Researcher: The target is a DUF5817 domain-containing protein from Methanosarcinaceae.

Target sequence: MYYVFVCPSCQKHAQLWQPGAKTVGCQSCNAKIQTNSLRVFGPFETHAEAVEKRSAVQAELSQLPGSFSQQGLSVPAEKEVQMKPPKAKKPQQIILDVLKEKGTMIVGDCEYYCFERGVDNETFQKILTKLIEAGEVYRPDKGLIALVP

Starting minibinder: SIREELRRAAEEARIVARRVRGSKNSRIKHYLYFLRNRINYYDEYGDEYSEETAEWLRSDFEKLIEEIEKVLASQ

Predicted starting complex, target first:
Amino acid sequence: MYYVFVCPSCQKHAQLWQPGAKTVGCQSCNAKIQTNSLRVFGPFETHAEAVEKRSAVQAELSQLPGSFSQQGLSVPAEKEVQMKPPKAKKPQQIILDVLKEKGTMIVGDCEYYCFERGVDNETFQKILTKLIEAGEVYRPDKGLIALVP
Amino acid sequence: SIREELRRAAEEARIVARRVRGSKNSRIKHYLYFLRNRINYYDEYGDEYSEETAEWLRSDFEKLIEEIEKVLASQ
């Protein structure tokens, strides 16, 4: 039996999986993933069916940042197999974490990374404005944002 | 000058963006998204940013173009 999962760490990579090991590595971000509660699509009886699903899932994941698929995404953390959702972070904390991890960036890049992490664009803009007003985020140059050191 | 190098990089970035527009490859779509963000930034702010930012932007244009070309070469 073959399965497909979306890496819960980066949430950008769809990968084939077969049960066996306690952990699996994400081929994209190299995160070590515990398999005992992993959300998966399947079972698929053939490798070819799983490959087709992985490709469809990957295509949908890759379209999120710059466009909205005409096909509904049922892939990111949606119910195909039992899996606990991660604890929700507050949007403010997501923005701060992205800036801490990646440093100074174009506002649109930050918006993209936050969207991947569940912050819609409207919420991102509202909260970013508040973080700048509160002095936690600043603009080191036109159109750039960074954490206040 | 850094501004002249940046202008050349932006011009090349536009050419690359047009060449790969409509690609179905997920890696190319990913890099194209960020490449367009840099093109939009360049277009919006012109020379209103520091030379340090200009050097960063020039470098990022080149890195993104290189990544797209690596994907194209690996197909």

Modeller: Every structure and binding outcome here is a computational prediction, with nothing measured.

Researcher: Binder Tyr33 rests against target Tyr112, and binder loop residue Ser50 hydrogen-bonds to target Asp141. How does Y33W+S50Y affect predicted affinity?

Modeller: There is no discernible effect, so the start remains the baseline. The binder shifts, but Trp33 still meets Tyr112. Tyr50 keeps the backbone bond to Asp141 and trades the other hydrogen bond for packing, perhaps an even exchange.

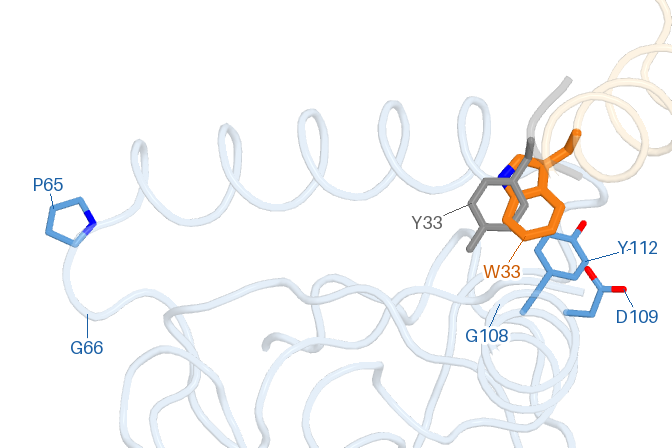
Y33W, with the old side chain gray, the new one orange, and target Pro65, Gly66, Gly108, Asp109 and Tyr112 blue. Dashes in these pictures mark polar contacts in a single prediction; a bond that most other predictions lack is treated as absent in the text.

Researcher: Tyr41, in binder helix 2, touches target loop residues Ile106, Lys142, Gly143 and Leu144, and hydrogen-bonds to the Lys142 backbone. Is Y41L+S50Y an upgrade or a downgrade?

Modeller: Neither; it is a predicted sideways move and is not kept. Leu41 reaches only Ile106 and Gly143, while Tyr50 behaves as before. The pose shifts, and binder Tyr49 takes over the Lys142 backbone bond, possibly offsetting the losses.

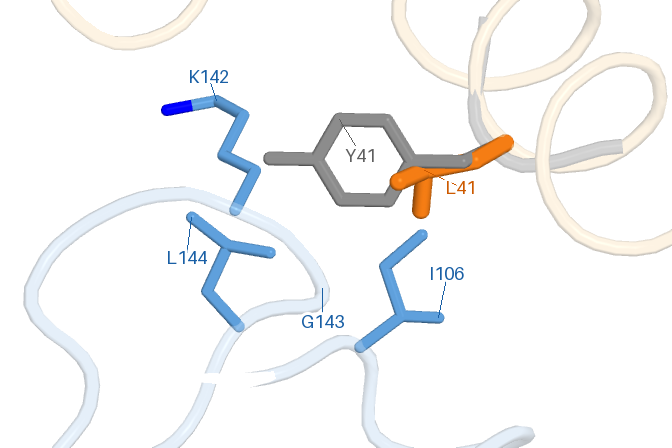
Y41L beside target Ile106, Lys142, Gly143 and Leu144, with the old binder overlaid on the new pose.

Researcher: Binder Arg38 touches target Ile106 and forms a salt bridge with Asp109; Thr53, in binder helix 3, hydrogen-bonds to target Asp141. Could R38H+T53N cost some grip?

Modeller: Yes, the predicted grip loosens. The variant cannot be placed reliably, so disruption of those polar contacts is only a guess.

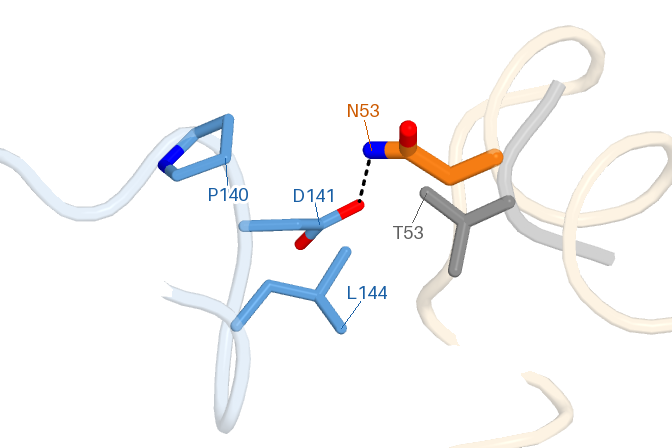
T53N with target Pro140, Asp141 and Leu144.

Researcher: Binder Phe34 lies against Asp109, Tyr112 and Tyr113 on a target helix, while binder loop residue Tyr49 grazes target Asp141. What does F34Y+Y49W do?

Modeller: Predicted affinity drops sharply, with no dependable pose. Either larger side chain might fit poorly, but this pair cannot tell us which.

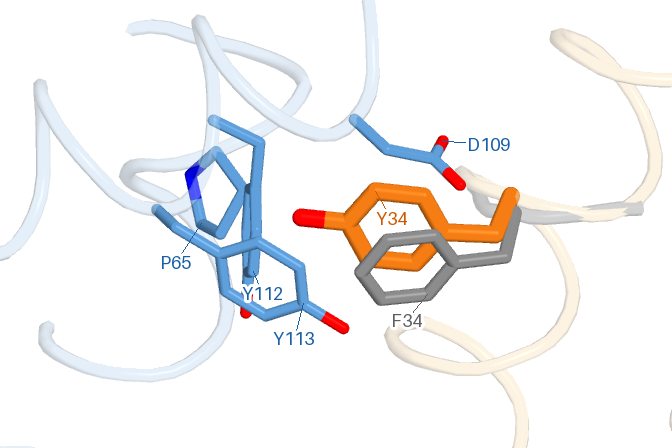
F34Y overlaid on the earlier pose, with target Pro65, Asp109, Tyr112 and Tyr113.

Researcher: Binder His30, in helix 2, touches and hydrogen-bonds to target Tyr112, and binder Tyr41 spans the target loops. Is H30M+Y41I a step up or down?

Modeller: A large predicted step up, and it becomes the baseline. Met30 contacts target His47 and Tyr112, while Ile41 touches only target Ile106. As the binder shifts, its Ser50 releases Asp141, its Asn37 meets target Gly108, and its Tyr49 settles against Asp141 and bonds to the Lys142 backbone. Nonpolar packing and room for Tyr49 may explain the gain, though neither substitution can take sole credit.

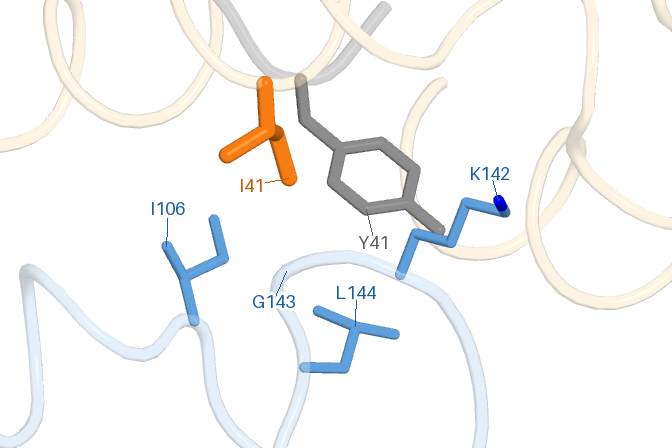
Y41I with target Ile106, Lys142, Gly143 and Leu144.

Researcher: Binder Arg38 still contacts target Ile106 and Asp109. Could R38K loosen the hold?

Modeller: No, the modelled hold tightens, and Lys38 joins the baseline. It keeps both the packing and the salt bridge. Binder Trp56 gains target Thr104, while Asn37 leaves Gly108. The shorter side chain may let the helices settle more comfortably.

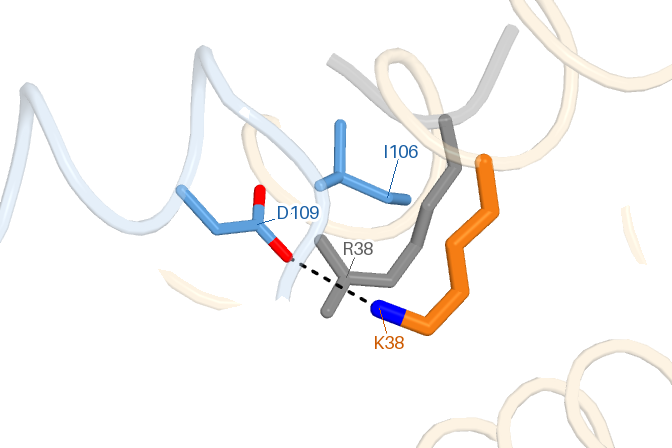
R38K with target Ile106 and Asp109.

Researcher: Binder Ile41 touches target Ile106, and binder Tyr49 engages target Asp141 and Lys142. What is the effect of I41Y+Y49L?

Modeller: Computed affinity decreases greatly. Tyr41 recovers its old contacts and Ser50 bonds to Asp141 again, but Leu49 only brushes Asp141 and Trp56 loses Thr104. Tyrosine at 41 apparently cannot make up for losing it at 49.

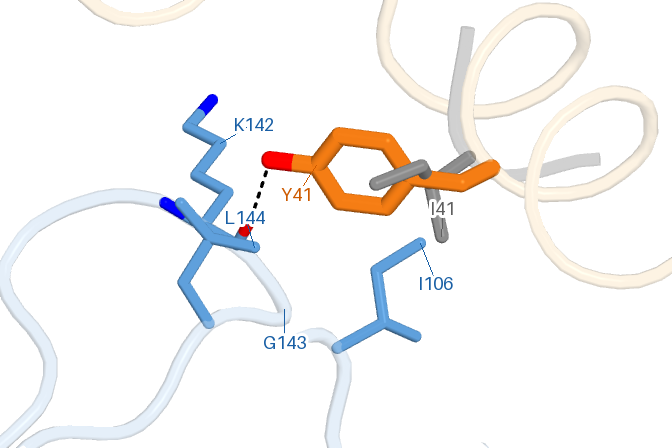
I41Y with target Ile106, Lys142, Gly143 and Leu144.

Researcher: Binder Phe34 sits on the target helix, and Tyr45, further along binder helix 2, leans on target Lys142. Is F34L+Y45L an upgrade or a downgrade?

Modeller: A large predicted downgrade, without a trustworthy pose. Leucine may lack the broad packing surface needed at one or both positions.

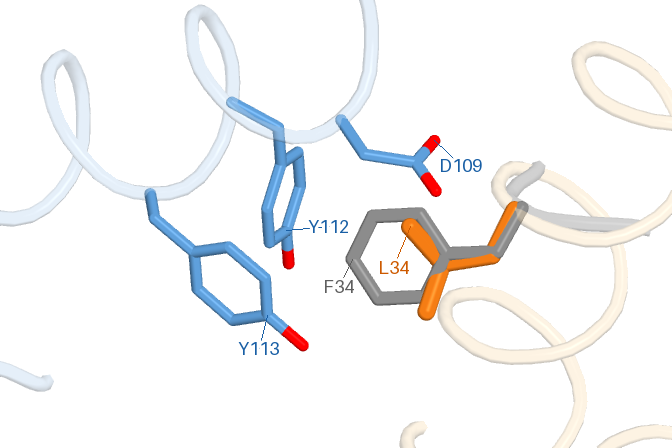
F34L overlaid on the earlier pose, with target Asp109, Tyr112 and Tyr113.

Researcher: Binder Tyr49 lies against target Asp141 and Lys142, bonding to the latter's backbone. Could Y49S cost some grip?

Modeller: Yes, the predicted grip loosens greatly, and no clear placement emerges. Serine retains a hydroxyl but probably lacks the ring's reach and surface.

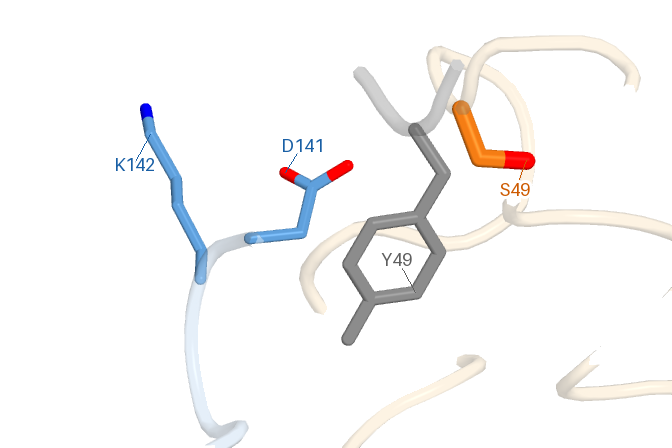
Y49S overlaid on the earlier pose, with target Asp141 and Lys142.

Researcher: Glu52, in binder helix 3, has no consistent target contact. How does E52K affect affinity?

Modeller: Predicted affinity decreases. Lys52 makes no lasting contact either, so the contacts do not explain the result.

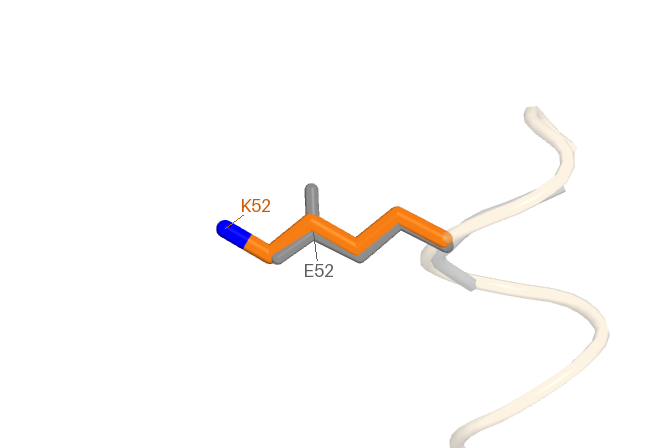
E52K, with no target residue near enough to draw.

Researcher: Binder Lys38 touches target Ile106 and pairs with Asp109, while binder Tyr42, a helical turn away, has no regular target partner. Is K38T+Y42L a step up or down?

Modeller: A predicted step up, and both substitutions enter the baseline. Thr38 keeps Ile106 without the salt bridge, Leu42 finds no regular partner, and binder Trp56 adds target Met105. The salt bridge therefore looks dispensable, although either substitution could supply the gain.

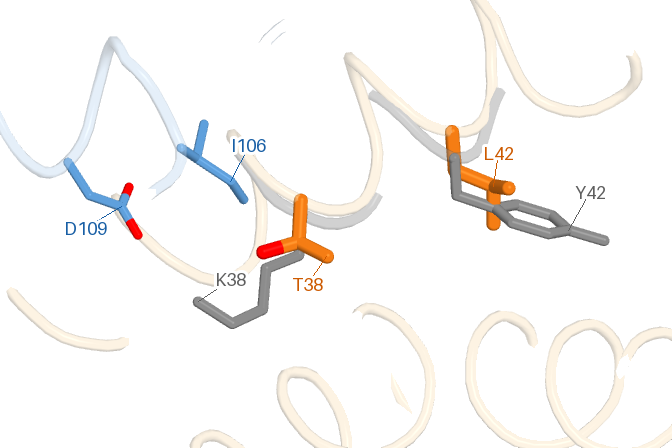
K38T+Y42L with target Ile106 and Asp109.

Researcher: Binder Tyr49 still engages target Asp141 and Lys142. Could Y49D weaken the hold?

Modeller: Yes, the modelled hold is far weaker, and the pose is uncertain. As with serine, losing the ring is a likely cause, and repulsion from Asp141 may add to it.

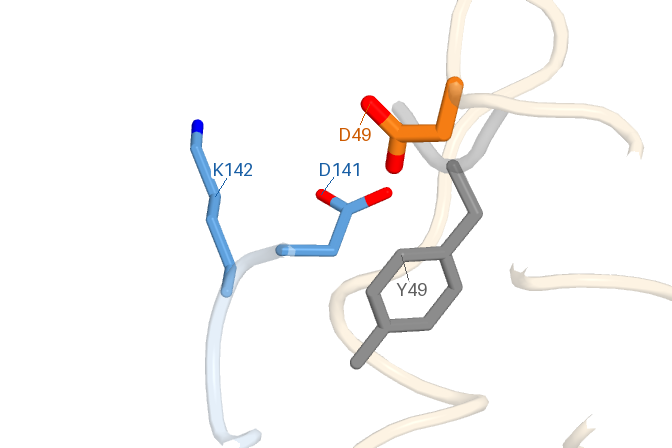
Y49D overlaid on the earlier pose, with target Asp141 and Lys142.

Researcher: Binder Met30 touches target Tyr112, and Trp56, in binder helix 3, covers target Thr104, Met105, Ile106 and Leu144. What does M30Y+W56Y do?

Modeller: Expected affinity falls steeply. Tyr30 still meets Tyr112, but Tyr56 makes only a hydrogen bond to the Thr104 backbone, and binder Glu48 loses target Lys142. Losing tryptophan's broad nonpolar cover is a plausible cause, though M30Y may contribute.

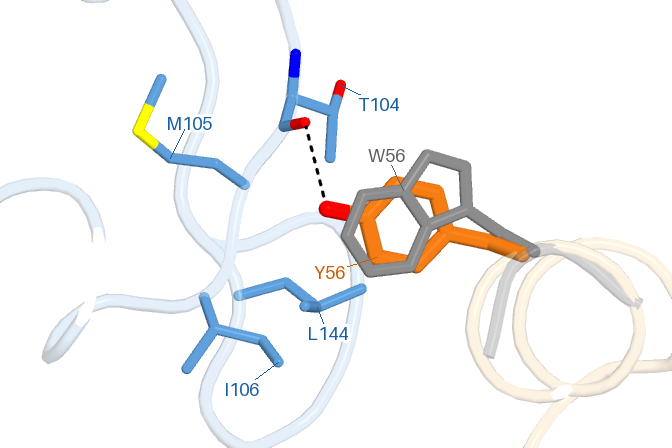
W56Y beside target Thr104, Met105, Ile106 and Leu144, with the old binder overlaid on the new pose.

Researcher: Binder Phe34 still contacts target Asp109, Tyr112 and Tyr113. Is F34Y alone an upgrade or a downgrade?

Modeller: A large predicted downgrade. Tyr34 touches the same residues, so the contacts offer no explanation. Its hydroxyl might be shielded from water without gaining a hydrogen-bond partner.

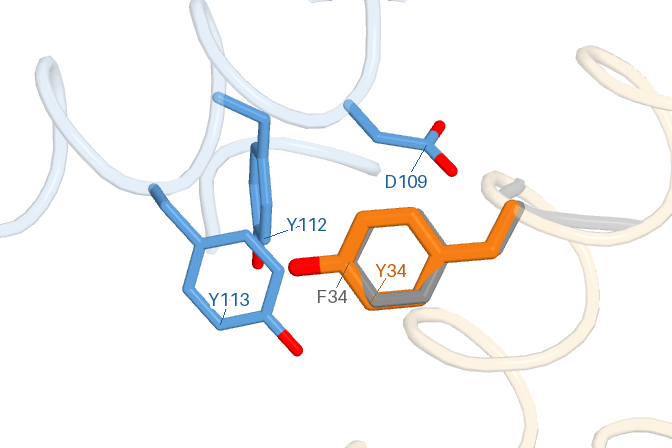
F34Y beside target Asp109, Tyr112 and Tyr113, with the old binder overlaid on the new pose.

Researcher: Asn37, in binder helix 2, hydrogen-bonds to target Asp109. Could N37Y cost some grip?

Modeller: Yes, the computed grip loosens greatly, leaving no reliable pose. A bulky ring probably cannot fit where the small amide makes its bond.

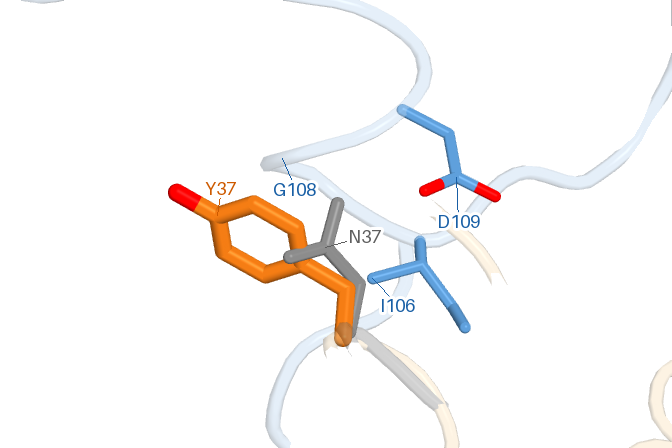
N37Y overlaid on the earlier pose, with target Ile106, Gly108 and Asp109.

Researcher: Binder Phe34 rests on the target helix, while binder Thr53 touches and hydrogen-bonds to target Asp141. How does F34G+T53S affect affinity?

Modeller: Predicted affinity drops sharply, and the placement is unresolved. Glycine removes the ring and may destabilize helix 2. Any cost of losing threonine's methyl group cannot be separated from that.

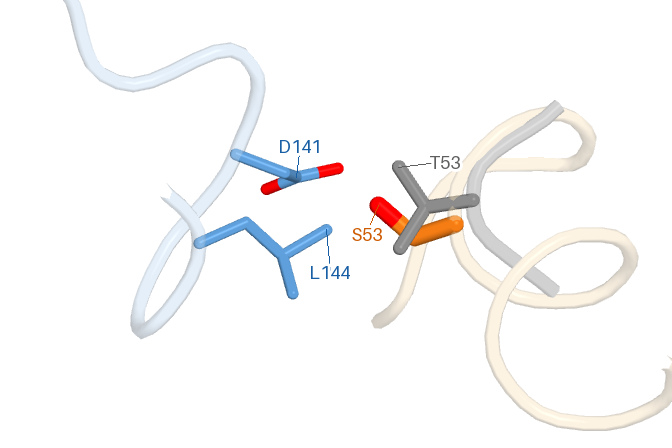
T53S overlaid on the earlier pose, with target Asp141 and Leu144.

Researcher: With binder Phe34 on that same helix and binder Ile41 against target Ile106, is F34L+I41D a step up or down?

Modeller: A large predicted step down, with no convincing pose. Leucine offers less surface, and aspartate would put a charge beside nonpolar Ile106. Either could be responsible.

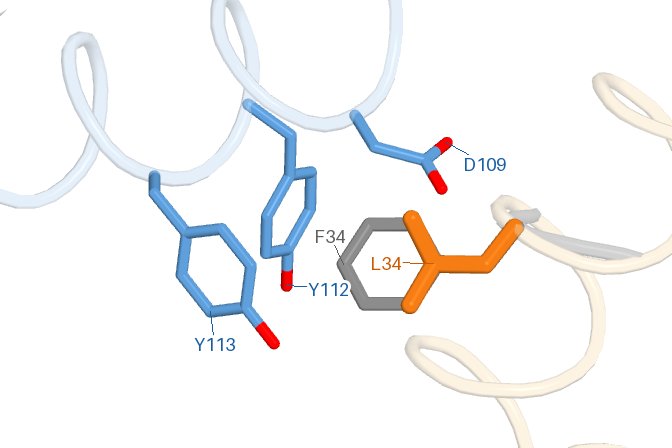
F34L overlaid on the earlier pose, with target Asp109, Tyr112 and Tyr113.

Researcher: Which variant ranks highest overall?

Modeller: The one carrying H30M+R38T+Y41I+Y42L relative to the start. It is predicted to bind far better, with a confidently modelled interface.

Final sequence: SIREELRRAAEEARIVARRVRGSKNSRIKMYLYFLRNTINILDEYGDEYSEETAEWLRSDFEKLIEEIEKVLASQ

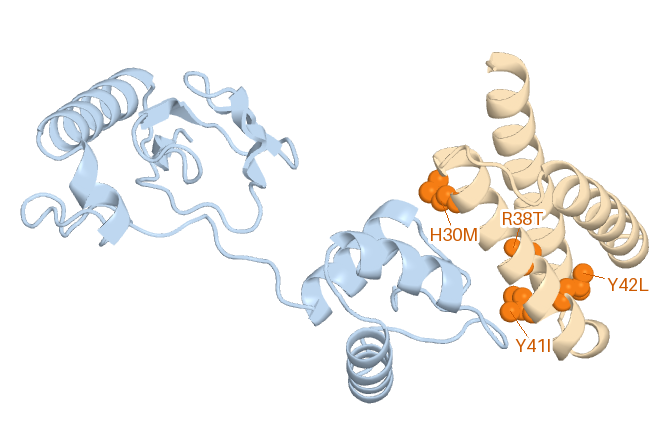
The final complex, with the target pale blue, the binder pale orange, and side chains differing from the start as orange spheres.

Researcher: What does this target want from a binder?

Modeller: The predictions favor three aromatic anchors on the binder: Phe34 against the target helix at Asp109, Tyr112 and Tyr113; Tyr49 on the target loop at Asp141 and Lys142; and probably Trp56 across target Thor104, Met105, Ile106 and Leu144. Small polar binder residues supply hydrogen bonds, Asn37 to Asp109 and Thr53 to Asp141, though Thr53 is never changed alone.

They also favor flexible, nonpolar Met30 alongside Tyr33 at target Tyr112, and compact Thr38 and Ile41 against target Ile106, with the caveat that these come from paired substitutions. The changes to avoid are replacing binder Phe34, even with tyrosine, removing the ring at 49, putting a bulky ring at 37, and reversing the charge at 52.